Q: How does a binder grip a surface that mixes greasy helical side chains with loops offering backbone groups and a glutamate? The target is a Clostridium transcriptional regulator, possibly one domain of it, and the binder is a nanobody, numbered sequentially along its chain.

Target: MPEVLFNKNDYKMLESLIERECNAPAASLTIKQLMRITEMSLSKIRSVKDNFILMNFIAEGSKDGNSKTYYITQQGVEHFKLVFGFDDKKINEMIDNFKKAYGEEE

Starting nanobody: QVQLVESGGGLVQAGGSLRLSCAASGRISDNYAIGWFRQAQGKEREFVATIILIADKTYYTNSVKGRFTISRDDATNTVYLQMNSLKPEDTAIYYCAAPPIAQLYGKPTESSYSYWGQGTQVTVSS

Backbone model:
Amino acid sequence: MPEVLFNKNDYKMLESLIERECNAPAASLTIKQLMRITEMSLSKIRSVKDNFILMNFIAEGSKDGNSKTYYITQQGVEHFKLVFGFDDKKINEMIDNFKKAYGEEE
Amino acid sequence: QVQLVESGGGLVQAGGSLRLSCAASGRISDNYAIGWFRQAQGKEREFVATIILIADKTYYTNSVKGRFTISRDDATNTVYLQMNSLKPEDTAIYYCAAPPIAQLYGKPTESSYSYWGQGTQVTVSS
Repeated sequence: MPEVLFNKNDYKMLESLIERECNAPAASLTIKQLMRITEMSLSKIRSVKDNFILMNFIAEGSKDGNSKTYYITQQGVEHFKLVFGFDDKKINEMIDNFKKAYGEEE
Repeated sequence: QVQLVESGGGLVQAGGSLRLSCAASGRISDNYAIGWFRQAQGKEREFVATIILIADKTYYTNSVKGRFTISRDDATNTVYLQMNSLKPEDTAIYYCAAPPIAQLYGKPTESSYSYWGQGTQVTVSS
């Protein structure tokens, strides 16, 4: 089976969602908005989006009119932190909020 | 499409050091992590250390922190595990593994890793 591969530029999508606090169905961005922010081509961003959904790093959010939207999941935020090693206040706060909402304590 | 070959295992007295090498062939780039697992006799394979190549970020299991150091040499496409202050509990077969970074989420487990070497034995005598 083909491997899912991400390069550094692909992670601009996750970074954009984190920076804009797009972490819930009502807090999400359309492909057009993501293209503008990341400067990816339509072909590239569709491929990147599909692969992030496959890995459960992003999910489909509430529709904006007829347009699908996307937000970052808890798994996506934790993946981004793991890969880049950021000790960023926003990332840690977002992870803590996910843990409060979904009870990840063990 | 990635091949991994471990070397550097052997017998060492407690308190001693060994340096393991993982030589990778094929196309390894920022899309991958390279790390080490170990399996003691009668136990499950457990995570030891990884280096995520996109930003050279390293992670270690708690029992080896401060004693083991993972590093890489891009010129030779080789990752090293420097193991210091070895204990009998470190005795195991050590495996090198190279997953795409897309497969890294949550705690590293055996199922997160797609490519494996053959293993190299490390034995620490008391």

A: It has to cover nonpolar patches while giving buried polar groups hydrogen-bond partners. All structures and outcomes here are computed, not measured. Each round is compared with the template, the best design so far.

Q: Would Y59->M + I101->S be a step backward?

A: Yes, predicted binding worsens sharply. Binder Y59 rests on target L82 and hydrogen-bonds to its backbone, while binder I101 lies against target Y11. The variant cannot be placed reliably. Losing a hydrogen-bond donor or nonpolar bulk could each be responsible.

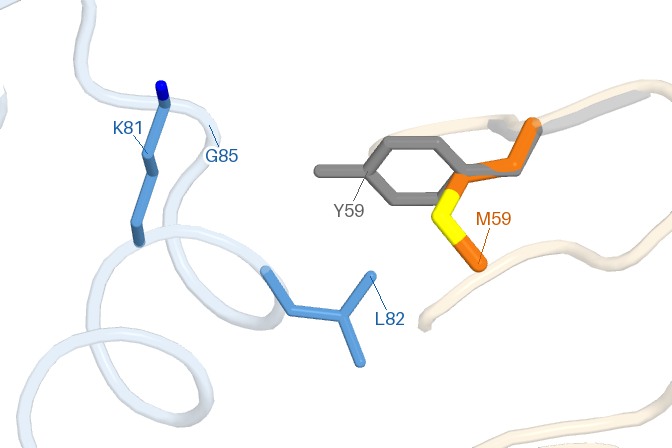
Y59->M overlaid on the template pose near target K81, L82 and G85, with the old side chain gray, the new orange and the target blue. Throughout, dashed lines are the polar contacts of just the one model drawn; only those that persist from model to model count as bonds in the text.

Q: Does P100->G + S114->Y reduce binding?

A: Yes, greatly, in the prediction. Binder P100 sits against target E3 and L5, and binder S114 grazes that glutamate. No dependable complex emerges. Glycine may loosen the CDR3 loop, or tyrosine may crowd it.

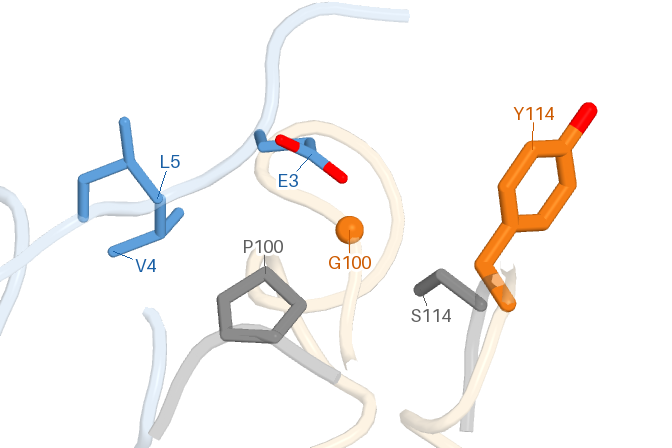
P100->G + S114->Y overlaid near target E3, V4 and L5.

Q: Would Q103->R hurt how the binder sticks?

A: Yes, it's predicted to hurt badly. Binder Q103 only brushes target M55, yet the substitution leaves the binding mode uncertain. A long, charged side chain may suit that nonpolar neighbor poorly.

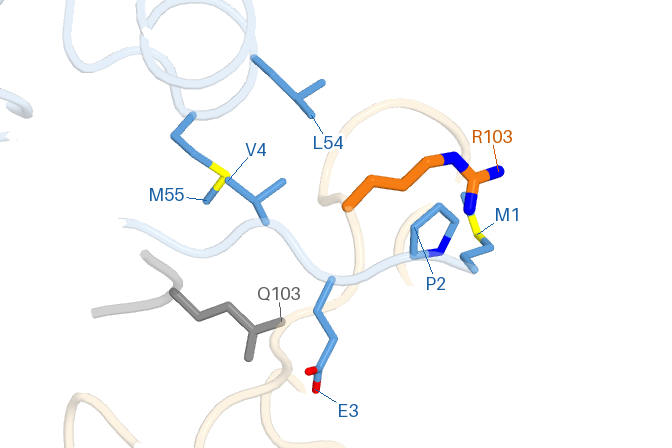
Q103->R overlaid near target M1, V4 and M55.

Q: With Y32->R, would the complex be more or less stable?

A: Far less stable, as modelled. In CDR1, Y32 hydrogen-bonds to target E3 and leans on target L5. Arginine could in principle pair with glutamate, but no convincing arrangement appears, suggesting that charge cannot replace the ring's fit.

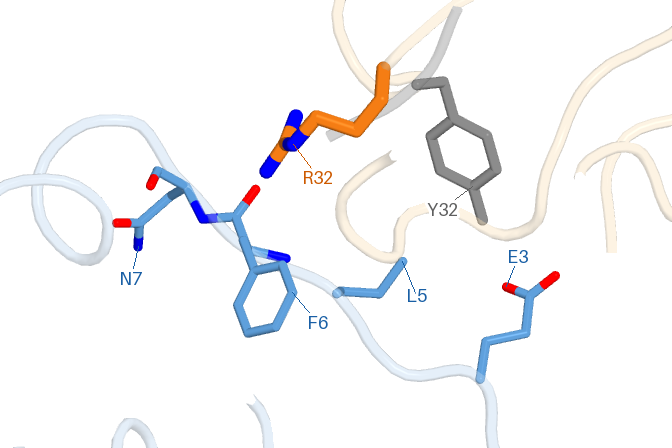
Y32->R overlaid near target E3 and L5.

Q: Verdict on A102->R + Y105->D?

A: Predicted to be strongly detrimental. Binder A102 nestles against target V4 and F6, and binder Y105 against target M55, F57 and Q75. The new contacts are unresolved, but either charge would probably be costly in these largely nonpolar surroundings.

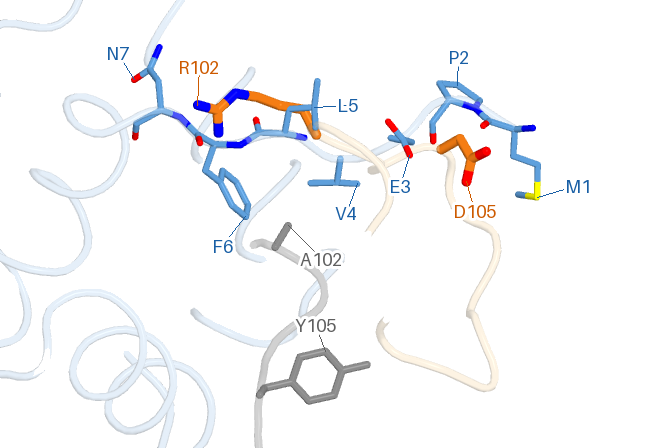
A102->R + Y105->D overlaid near target V4, L5 and F6.

Q: How does N31->Y + A55->G change binding?

A: It severely erodes predicted binding. Binder N31 touches target L5 and hydrogen-bonds to the target's F6 backbone, while binder A55 skims target V83 and F84. The variant has no trustworthy placement. Tyrosine may be too bulky, or glycine too flexible.

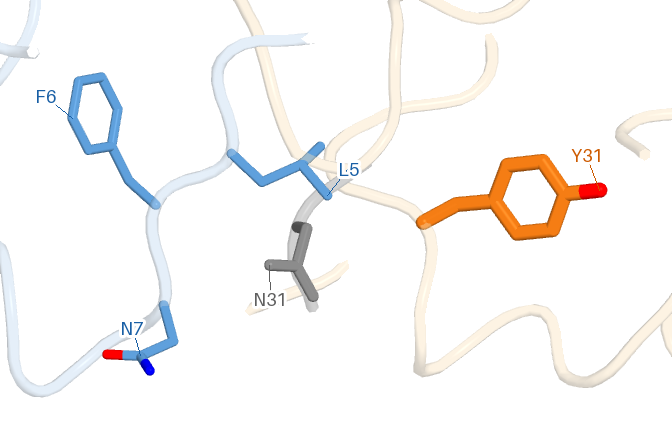
N31->Y overlaid near target L5, F6 and N7.

Q: Would L104->R + Y105->L be a step backward?

A: Yes, a large predicted one. The backbone of binder L104 hydrogen-bonds to target H79, and binder Y105 covers the patch around target F57. With the variant's geometry uncertain, this round cannot separate the added charge from the lost ring.

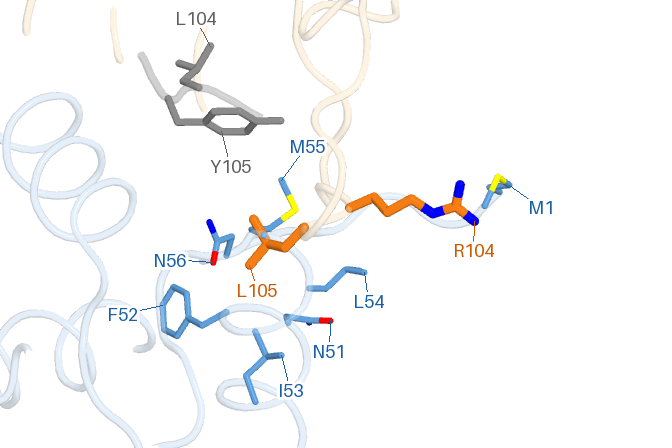
L104->R + Y105->L overlaid near target M1, L54 and M55.

Q: Does Y59->W + L104->R reduce binding?

A: Yes, computed binding falls steeply, with no clear docking position. Tryptophan lacks the hydroxyl that probably links binder Y59 to target L82. Arginine at 104 is again a suspect, though it is not tested alone.

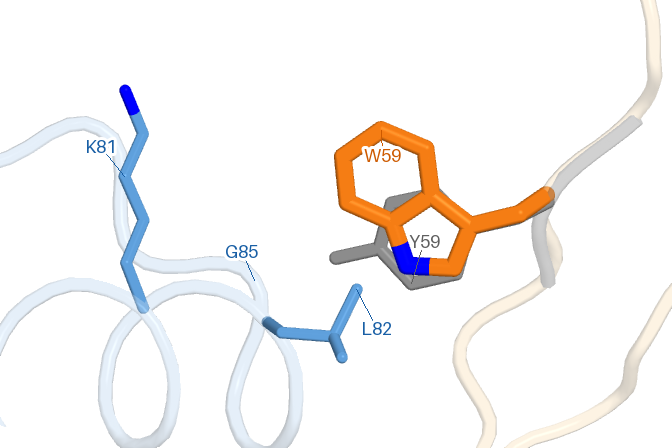
Y59->W overlaid near target K81, L82 and G85.

Q: Would P100->L + S114->D hurt?

A: Yes, it's expected to hurt considerably, and the new contacts cannot be assigned. Leucine removes proline's backbone constraint beside target L5, while aspartate may repel target E3.

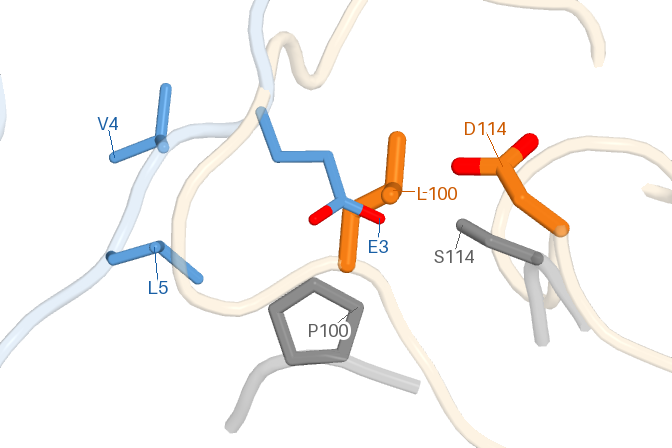
P100->L + S114->D overlaid near target E3, V4 and L5.

Q: Would I54->L + A55->S make the complex more or less stable?

A: More stable, by prediction, so this becomes the template. In CDR2, L54 keeps isoleucine's contacts with target K8, Y11 and F84 and adds V83. Binder S55 hydrogen-bonds to the target's V83 backbone, which alanine's methyl cannot do. Binder L104 also settles against target L82. Both substitutions plausibly contribute.

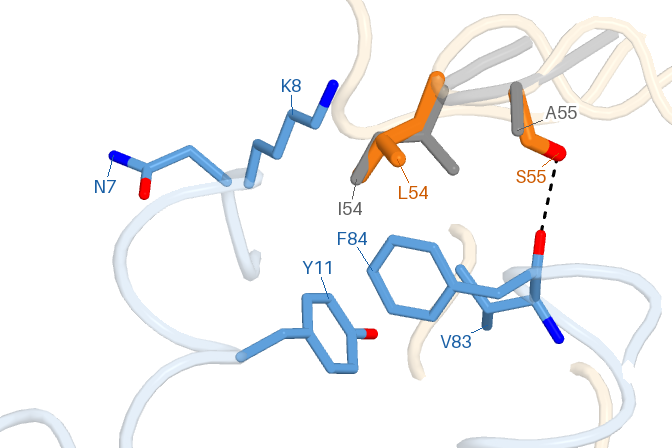
I54->L + A55->S with target K8, Y11, V83 and F84.

Q: Verdict on P99->G + S114->H?

A: Beneficial in the model, and both are carried forward. Where serine hardly reaches target E3, binder H114 rests against it and forms a hydrogen bond, as does binder Y115. Binder S55 gains contact with target F84, and binder A102 with target M55. Position 99 has no lasting target contact either way, so any effect from glycine is probably through loop shape.

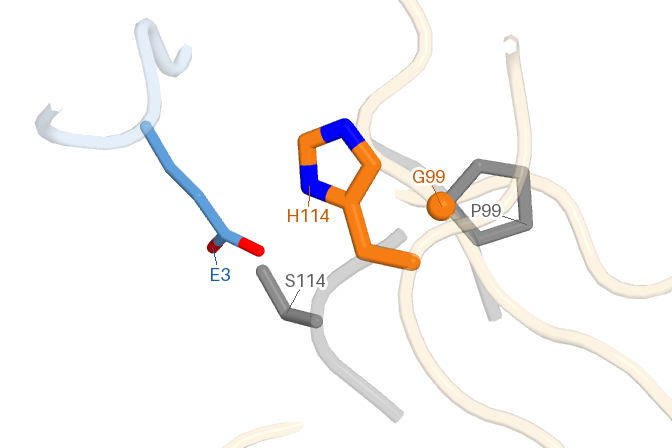
P99->G + S114->H with target E3.

Q: Briefly, how does I52->Y + Y105->F change binding?

A: It erodes predicted binding heavily. Binder Y52 meets target L82 and V83 as isoleucine does. Binder F105 keeps target F57 and Q75 and picks up M55, which binder A102 loses. These similar contacts do not explain so large a drop.

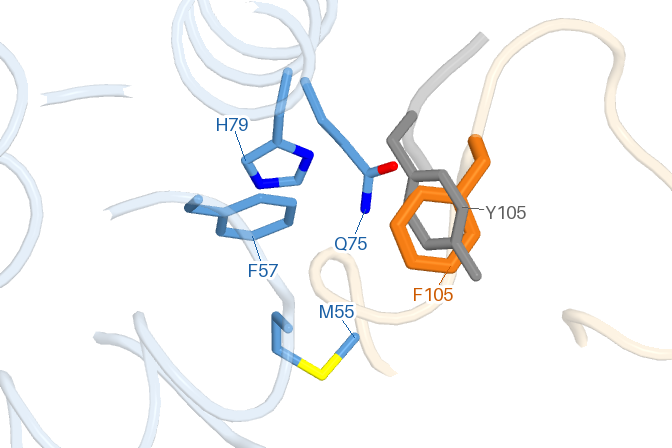
Y105->F with target M55, F57, Q75 and H79.

Q: Would Y59->H + I101->T be a step backward?

A: No, the prediction is more like standing still, and the template stays. Binder H59 preserves both the packing and the backbone hydrogen bond at target L82. Binder T101 only grazes target Y11 and V83, where isoleucine sits snugly. Elsewhere, binder N31 recovers its bond to target F6, absent in the template, while binder A102 leaves target M55. Gains and losses may cancel.

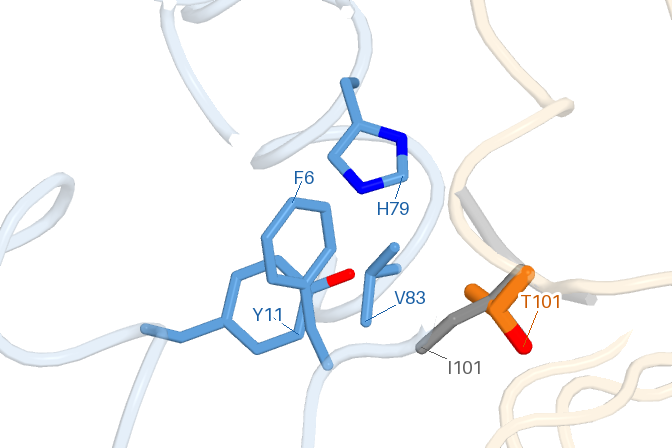
I101->T with target Y11, H79 and V83.

Q: Does L104->E + Y105->Q reduce binding?

A: Yes, modelled binding drops greatly. Binder E104 loses the backbone bond to target H79 and scarcely reaches target L82. Binder Q105 gives up target F57 and merely brushes Q75 and E78. Binder Y32, L54 and I101 also lose contacts, suggesting that this polar pair unsettles the wider interface.

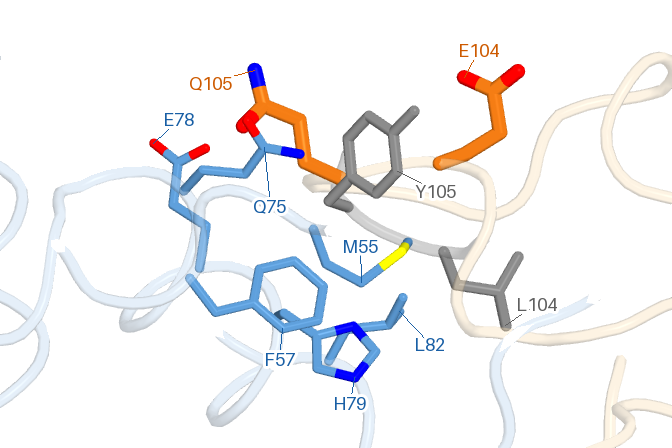
L104->E + Y105->Q with target F57, Q75, E78, H79 and L82.

Q: Would L104->P hurt how the binder sticks?

A: Yes, it's predicted to hurt. Proline lies against target M1 and M55 instead of L82, and the bond to target H79 disappears, plausibly because proline has no backbone NH. Binder Y32 and A102 lose packing too.

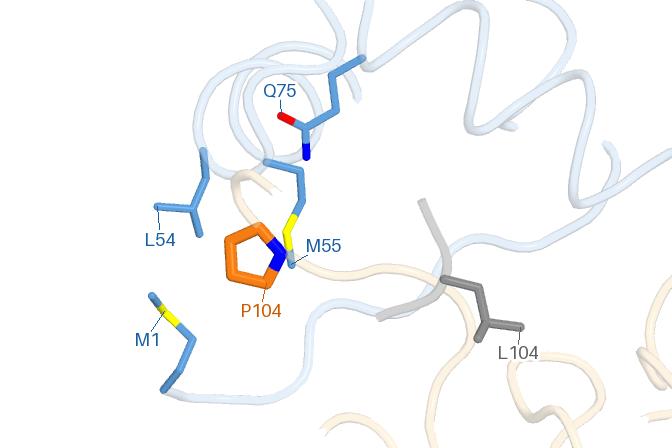
L104->P near target M1 and M55, with the old binder overlaid on the new pose.

Q: With Y105->L + K107->Y, is the complex more or less stable?

A: More stable, as computed, and both join the template. Binder L105 retains target F57 but drops Q75, and binder A102 loses target M55. Neither residue at binder position 107 steadily touches the target, so the contacts leave the gain unexplained. Leucine is evidently acceptable here, which casts more suspicion on L104->R in their earlier pairing, although the template differs.

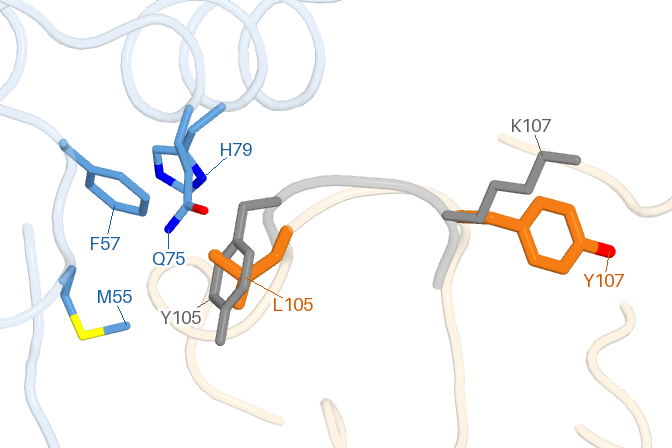
Y105->L + K107->Y with target M55, F57 and Q75.

Q: Verdict on N31->S?

A: Predicted to be beneficial, and it is kept. Binder S31 stays against target L5 and makes the hydrogen bond to the target's F6 backbone that asparagine makes in only some designs. The shorter side chain may position its polar group better. Binder L54 also regains contact with target V83.

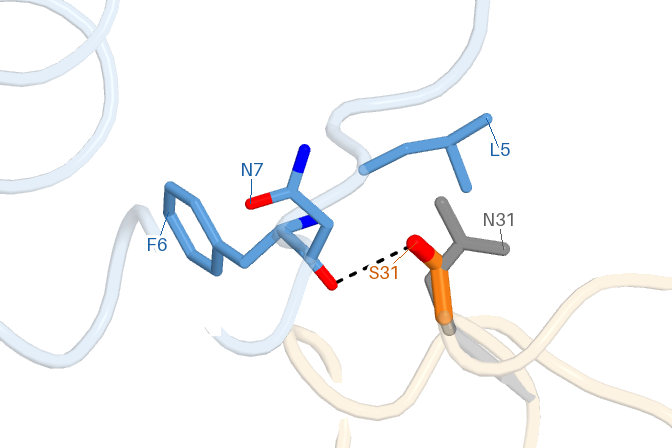
N31->S with target L5, F6 and N7.

Q: Which design comes out best overall?

A: The one carrying N31->S + I54->L + A55->S + P99->G + Y105->L + K107->Y + S114->H. It is predicted to bind far better than the start, with a confidently modelled interface.

Final nanobody: QVQLVESGGGLVQAGGSLRLSCAASGRISDSYAIGWFRQAQGKEREFVATIILLSDKTYYTNSVKGRFTISRDDATNTVYLQMNSLKPEDTAIYYCAAGPIAQLLGYPTESSYHYWGQGTQVTVSS

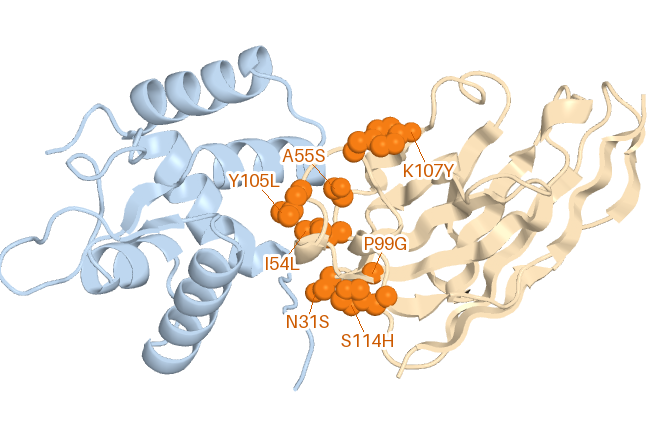
The final complex, with the target pale blue, the binder pale orange and substituted side chains as orange spheres.

Q: What does this target want from a binder?

A: The predictions favor nonpolar packing supported by well-placed hydrogen bonds. Binder I52, L54 and I101 cover the patch formed by target Y11, V83 and F84. Small binder A102 fits against target V4 and F6, and binder L105 meets target F57. For the target backbone, they favor serines at binder 31 and 55 and a hydrogen-bonding ring at 59. Around target E3, they favor binder Y32, H114 and Y115, with P100 alongside. Binder 104 is best left as leucine, its backbone available to target H79.

They disfavor arginine at binder 32 or 103 and proline at 104. Replacing binder P100, enlarging I52, or adding charge at 102, 104 or 105 also looks risky, though that evidence comes only from paired substitutions.